Biochemist: The target is the probable chemoreceptor glutamine deamidase CheD 1 from Methanosarcinaceae.

Target sequence: MADPGIVMVGIGDCAIARCPVKIKTSGLGSCVGVTIYDRHEKIGGLLHTMLPNIKKAGIKDNPTKFTDAGIEYLVAEIIENGGSRRKLEAKLVGGSSMFENSHMNIGERNIKSAKETLKKLGLEIIAEDTGKNYGRTIIFDTLTGDLLIKTMLRGDKVI

Starting minibinder: DDDDDDDDDDDDDKKKIKKLEKLIDYLENKKNEFAFLKNIVVDVLKKNGKNMSDKSKKEIEDIIELLAVFINDLMPMILLAKMQLIALRKQ

All structures and binding effects here are computed, not measured.

What does K58F/E65M/L79I do in the binder's second helix?

Structural biologist: K58 grazes target T151 and M152, E65 hydrogen-bonds to target T137 and the G27 backbone, and L79 rests on target M50 and L51. Predicted binding is essentially unchanged, so the starting design remains the current lead. F58 finds no steady partner, I79 keeps leucine's contacts, and M65 meets target R136, T151 and M152, perhaps offsetting the lost hydrogen bonds.

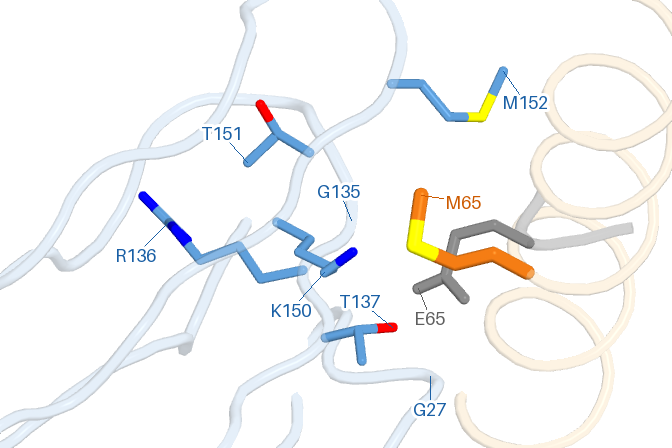
E65M near target G27, R136, T137 and M152, with the old side chain gray, the new one orange and target residues blue. The close-ups each come from a single predicted structure, whose polar contacts are dashed; the text goes by what most predictions agree on, which may be fewer bonds.

Biochemist: And A68L, in the same helix?

Structural biologist: A68 only brushes target G27. The substitution is predicted to improve binding and joins the current lead. Leucine lies against target S26 and G27, probably covering loop surface that alanine cannot reach.

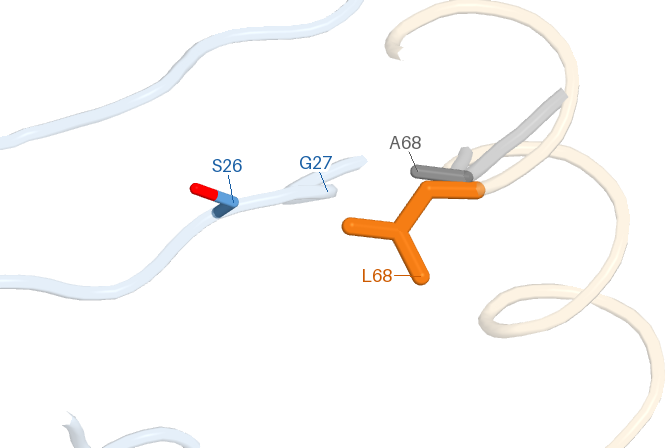
A68L beside target S26 and G27.

Biochemist: What about L66I?

Structural biologist: L66 leans on target M152. This mutant is predicted to bind far more weakly and is dropped. The binder docks differently, with I66 against target L51 and I106. Branching close to the backbone may suit the original fit poorly.

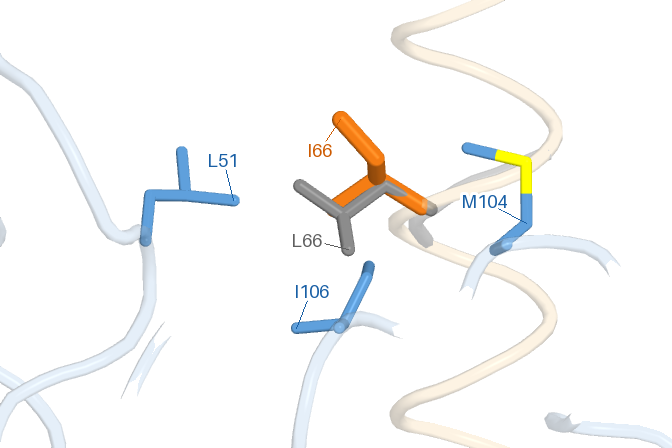
L66I, with the earlier binder superposed, near target L51, M104 and I106.

Biochemist: How does L68Y/N72S/L80V fare?

Structural biologist: L68 covers target S26 and G27, N72 touches target I11 and hydrogen-bonds to the S26 and G27 backbone, and L80 contacts target L51 and M104. The combination is predicted to impair binding severely and is discarded. Y68 keeps leucine's partners, but S72 loses the hydrogen bonds, V80 loses M104, and binder M83 leaves target F66. The shorter side chains may be responsible, though no substitution is tested alone.

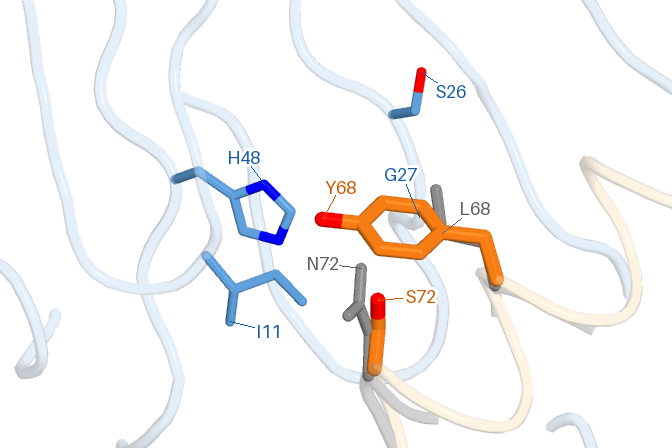
N72S and L68Y near target I11, S26, G27 and H48.

Biochemist: What happens with M75I?

Structural biologist: M75 sits against target I11. Predicted binding holds about level, and the current lead stays. I75 touches I11 and adds target M50, while binder L79 loses M50, so this may be an even trade.

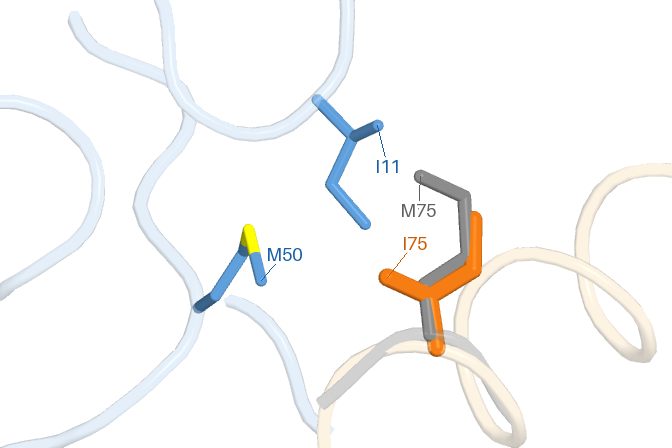
M75I beside target I11 and M50.

Biochemist: And L66I/L68A/L80F?

Structural biologist: These leucines meet the target at M152, at S26 and G27, and at L51 and M104, respectively. The mutant is predicted to bind much more weakly and is set aside. The binder shifts: I66 moves to target M104 and I106, F80 moves to target M152, and A68 has no stable contact. L66I alone also displaces the binder, making it a suspect, and reversing A68L probably adds to the cost.

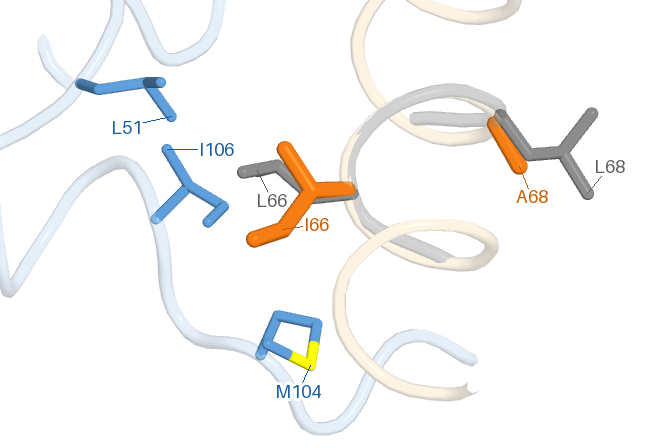
L66I and L68A, with the earlier binder superposed, near target L51, M104 and I106.

Biochemist: What does I86K do?

Structural biologist: I86, late in the second helix, touches target I59. Binding is predicted to stay much the same, so isoleucine remains. Lysine makes no lasting contact, suggesting that this peripheral hydrophobic pairing contributes little.

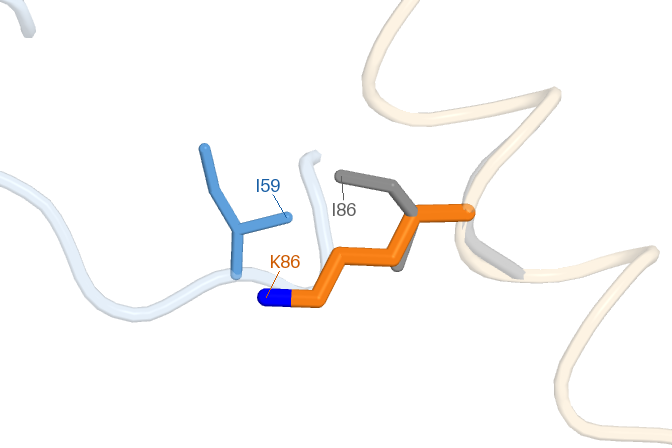
I86K beside target I59.

Biochemist: How about V69T/L74Y/P76A?

Structural biologist: V69 contacts target G27 and M98, L74 has no steady partner, and P76 rests on target M50 and L51. This mutant is predicted to bind more tightly and becomes the current lead. T69 keeps valine's partners, Y74 reaches target F99, and A76 retains M50. Binder E65 also gains a hydrogen bond to target S26, F70 meets target M98, and D73 nestles against target S30. Aromatic packing may help, as may removing a proline that strains the helix, but their shares cannot be separated.

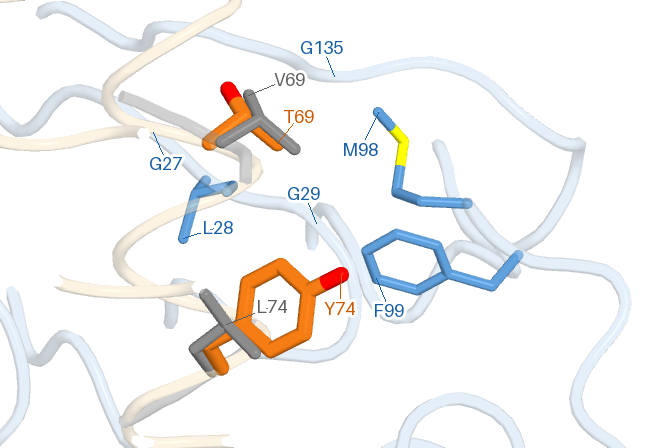
V69T and L74Y near target G27, M98 and F99.

Biochemist: What comes of E65D/L80F/K90R?

Structural biologist: E65 hydrogen-bonds to target S26 and T137, L80 contacts target L51, M104 and I106, and K90 hydrogen-bonds to the target's G58 backbone. Predicted binding is comparable, and nothing is adopted. D65 keeps only T137, F80 loses I106, and R90 touches G58 without the hydrogen bond. These positions seem to have some latitude.

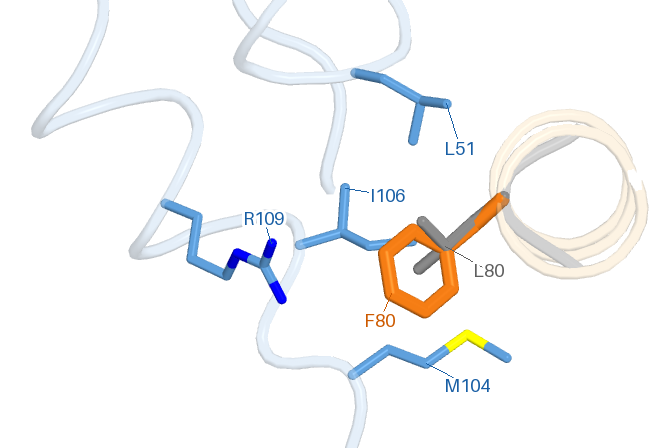
L80F among target L51, M104, I106 and R109.

Biochemist: And L80F/M83I/K90R?

Structural biologist: L80 and K90 start as just described, while M83 lies among target L51, K56, A57 and F66. The prediction shows no real change in binding, so the current lead stands. F80 again contacts L51 and M104, R90 keeps the G58 hydrogen bond, and I83 meets target A57, I59 and F66. This largely greasy patch apparently accepts different hydrophobic shapes.

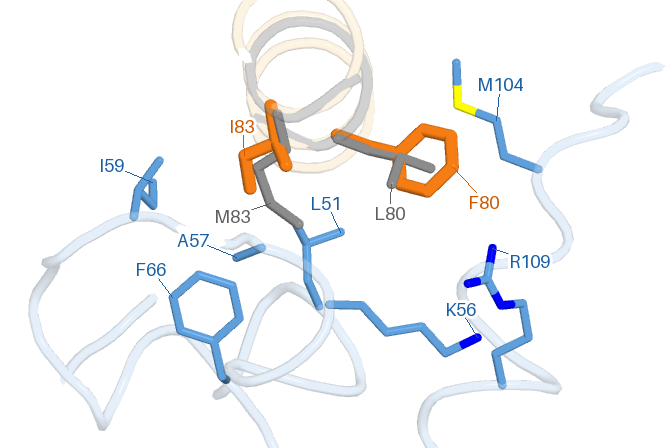
M83I and L80F near target L51, A57, I59, F66 and M104.

Biochemist: What is the effect of D73S?

Structural biologist: D73 fits against target G29, S30 and F99, hydrogen-bonding to both the backbone and side chain of S30. The substitution is predicted to impair binding and is not kept. Serine retains F99 and the backbone bond but loses G29 and the side-chain bond. It is probably too short to replace the carboxylate, despite new contacts elsewhere in the helix.

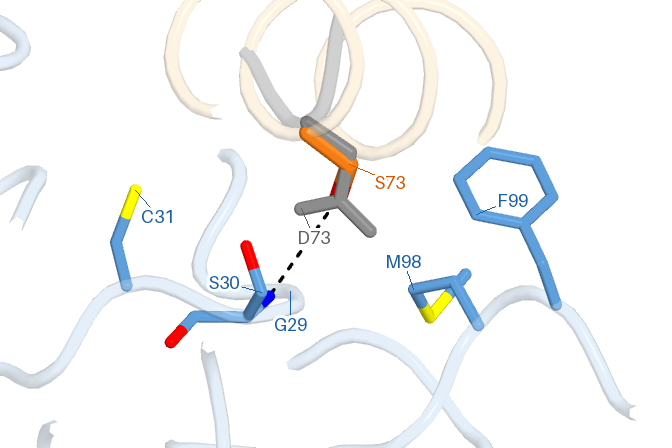
D73S near target G29, S30 and F99.

Biochemist: How does L27M/D62K/E65S compare?

Structural biologist: L27, in the first helix, has no steady target contact, D62 touches target M152, and E65 bonds to target S26 and T137. Binding is predicted to be similar, leaving the current lead in place. M27 stays uninvolved, K62 still touches M152, and S65 merely skims target G27 and T137. Neither the negative charge at 62 nor the hydrogen bonds at 65 appear essential.

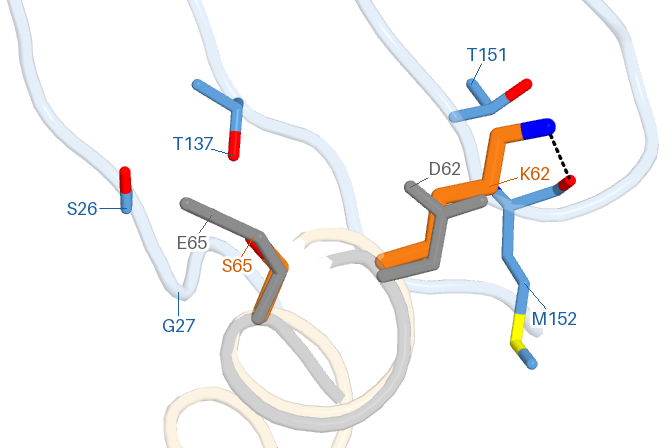
E65S and D62K near target S26, T137 and M152.

Biochemist: What about L66F/D73N/M77Y?

Structural biologist: L66 meets target M152, D73 grips target S30, and M77 contacts target F99 and M104. The mutant is predicted to bind more weakly and is not retained. Binder F66 keeps M152, though D62 loses it, and Y77 adds target I106. N73 preserves the hydrogen bonds but loses its snug fit against target G29 and S30. The missing charge or the added bulk could matter, and the contacts do not settle which.

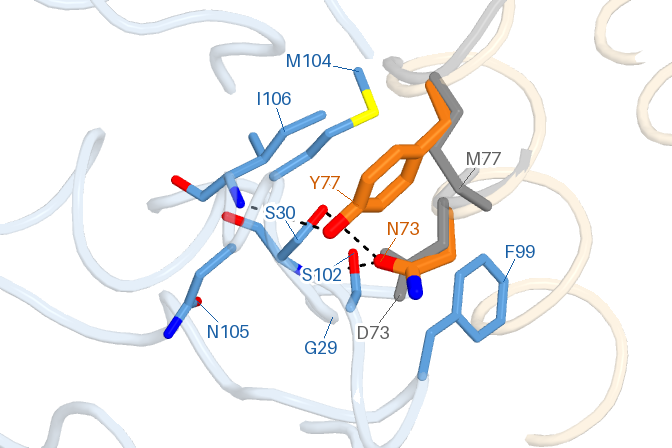
D73N and M77Y near target S30, F99, M104 and I106.

Biochemist: And K15A/E65D/M77A?

Structural biologist: K15, in the first helix, has no regular partner, E65 bonds to target S26 and T137, and M77 touches target F99 and M104. Predicted binding hardly moves, so none is carried forward. A15 remains uninvolved, D65 keeps T137, A77 keeps M104, and binder D73 loses some packing against target S30. A long side chain at 77 seems dispensable.

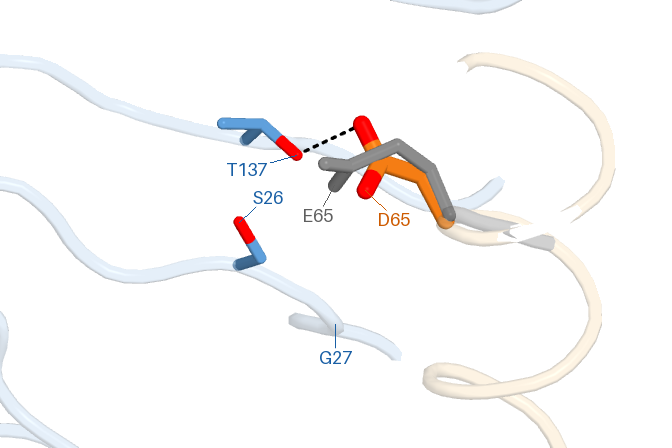
E65D near target S26, G27 and T137.

Biochemist: What does K82Q do?

Structural biologist: K82 is in the second helix but has no steady contact with the target. The substitution is predicted to leave binding about the same and is not adopted. Glutamine also finds no partner, which probably explains the indifference.

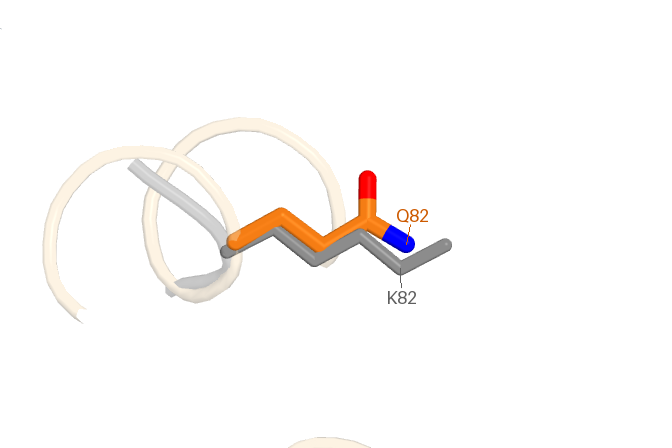
K82Q, with no target residue close enough to draw.

Biochemist: Which design is best overall?

Structural biologist: The one carrying A68L/V69T/L74Y/P76A, which is predicted to bind far more tightly than the starting design.

Final sequence: DDDDDDDDDDDDDKKKIKKLEKLIDYLENKKNEFAFLKNIVVDVLKKNGKNMSDKSKKEIEDIIELLLTFINDYMAMILLAKMQLIALRKQ

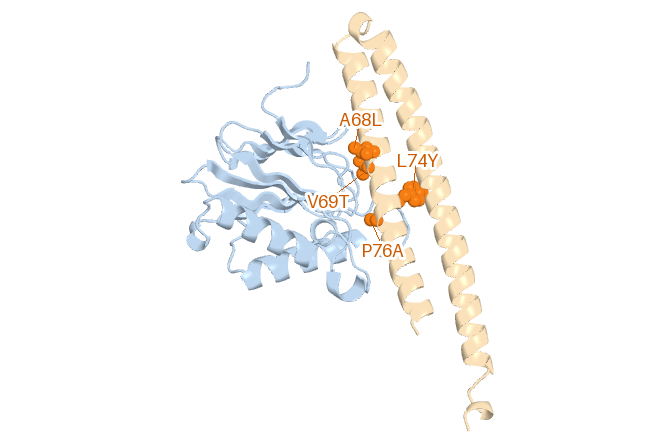
The final complex, with the target pale blue, the binder pale orange and side chains that differ from the start as orange spheres.

Biochemist: So what does this target want from a binder?

Structural biologist: The predictions favor a helix laid along the target's loop from S26 to S30, with L68 covering S26 and G27, N72 bonding to their backbone, and the D73 carboxylate engaging S30. They favor leucine at 66 against target M152 and, as a set, T69, an aromatic Y74 against target F99, and alanine in place of proline at 76. Hydrophobic side chains at 75, 79, 80 and 83 suit the target surface formed by I11, M50, L51, F66 and M104, with some freedom of shape. Binder positions 62, 65, 82, 86 and 90 appear forgiving. The predictions argue against isoleucine at 66 and serine at 73 and, less certainly because these come only in combinations, against shortening N72 or L80 and against pairing N73 with aromatics at 66 and 77.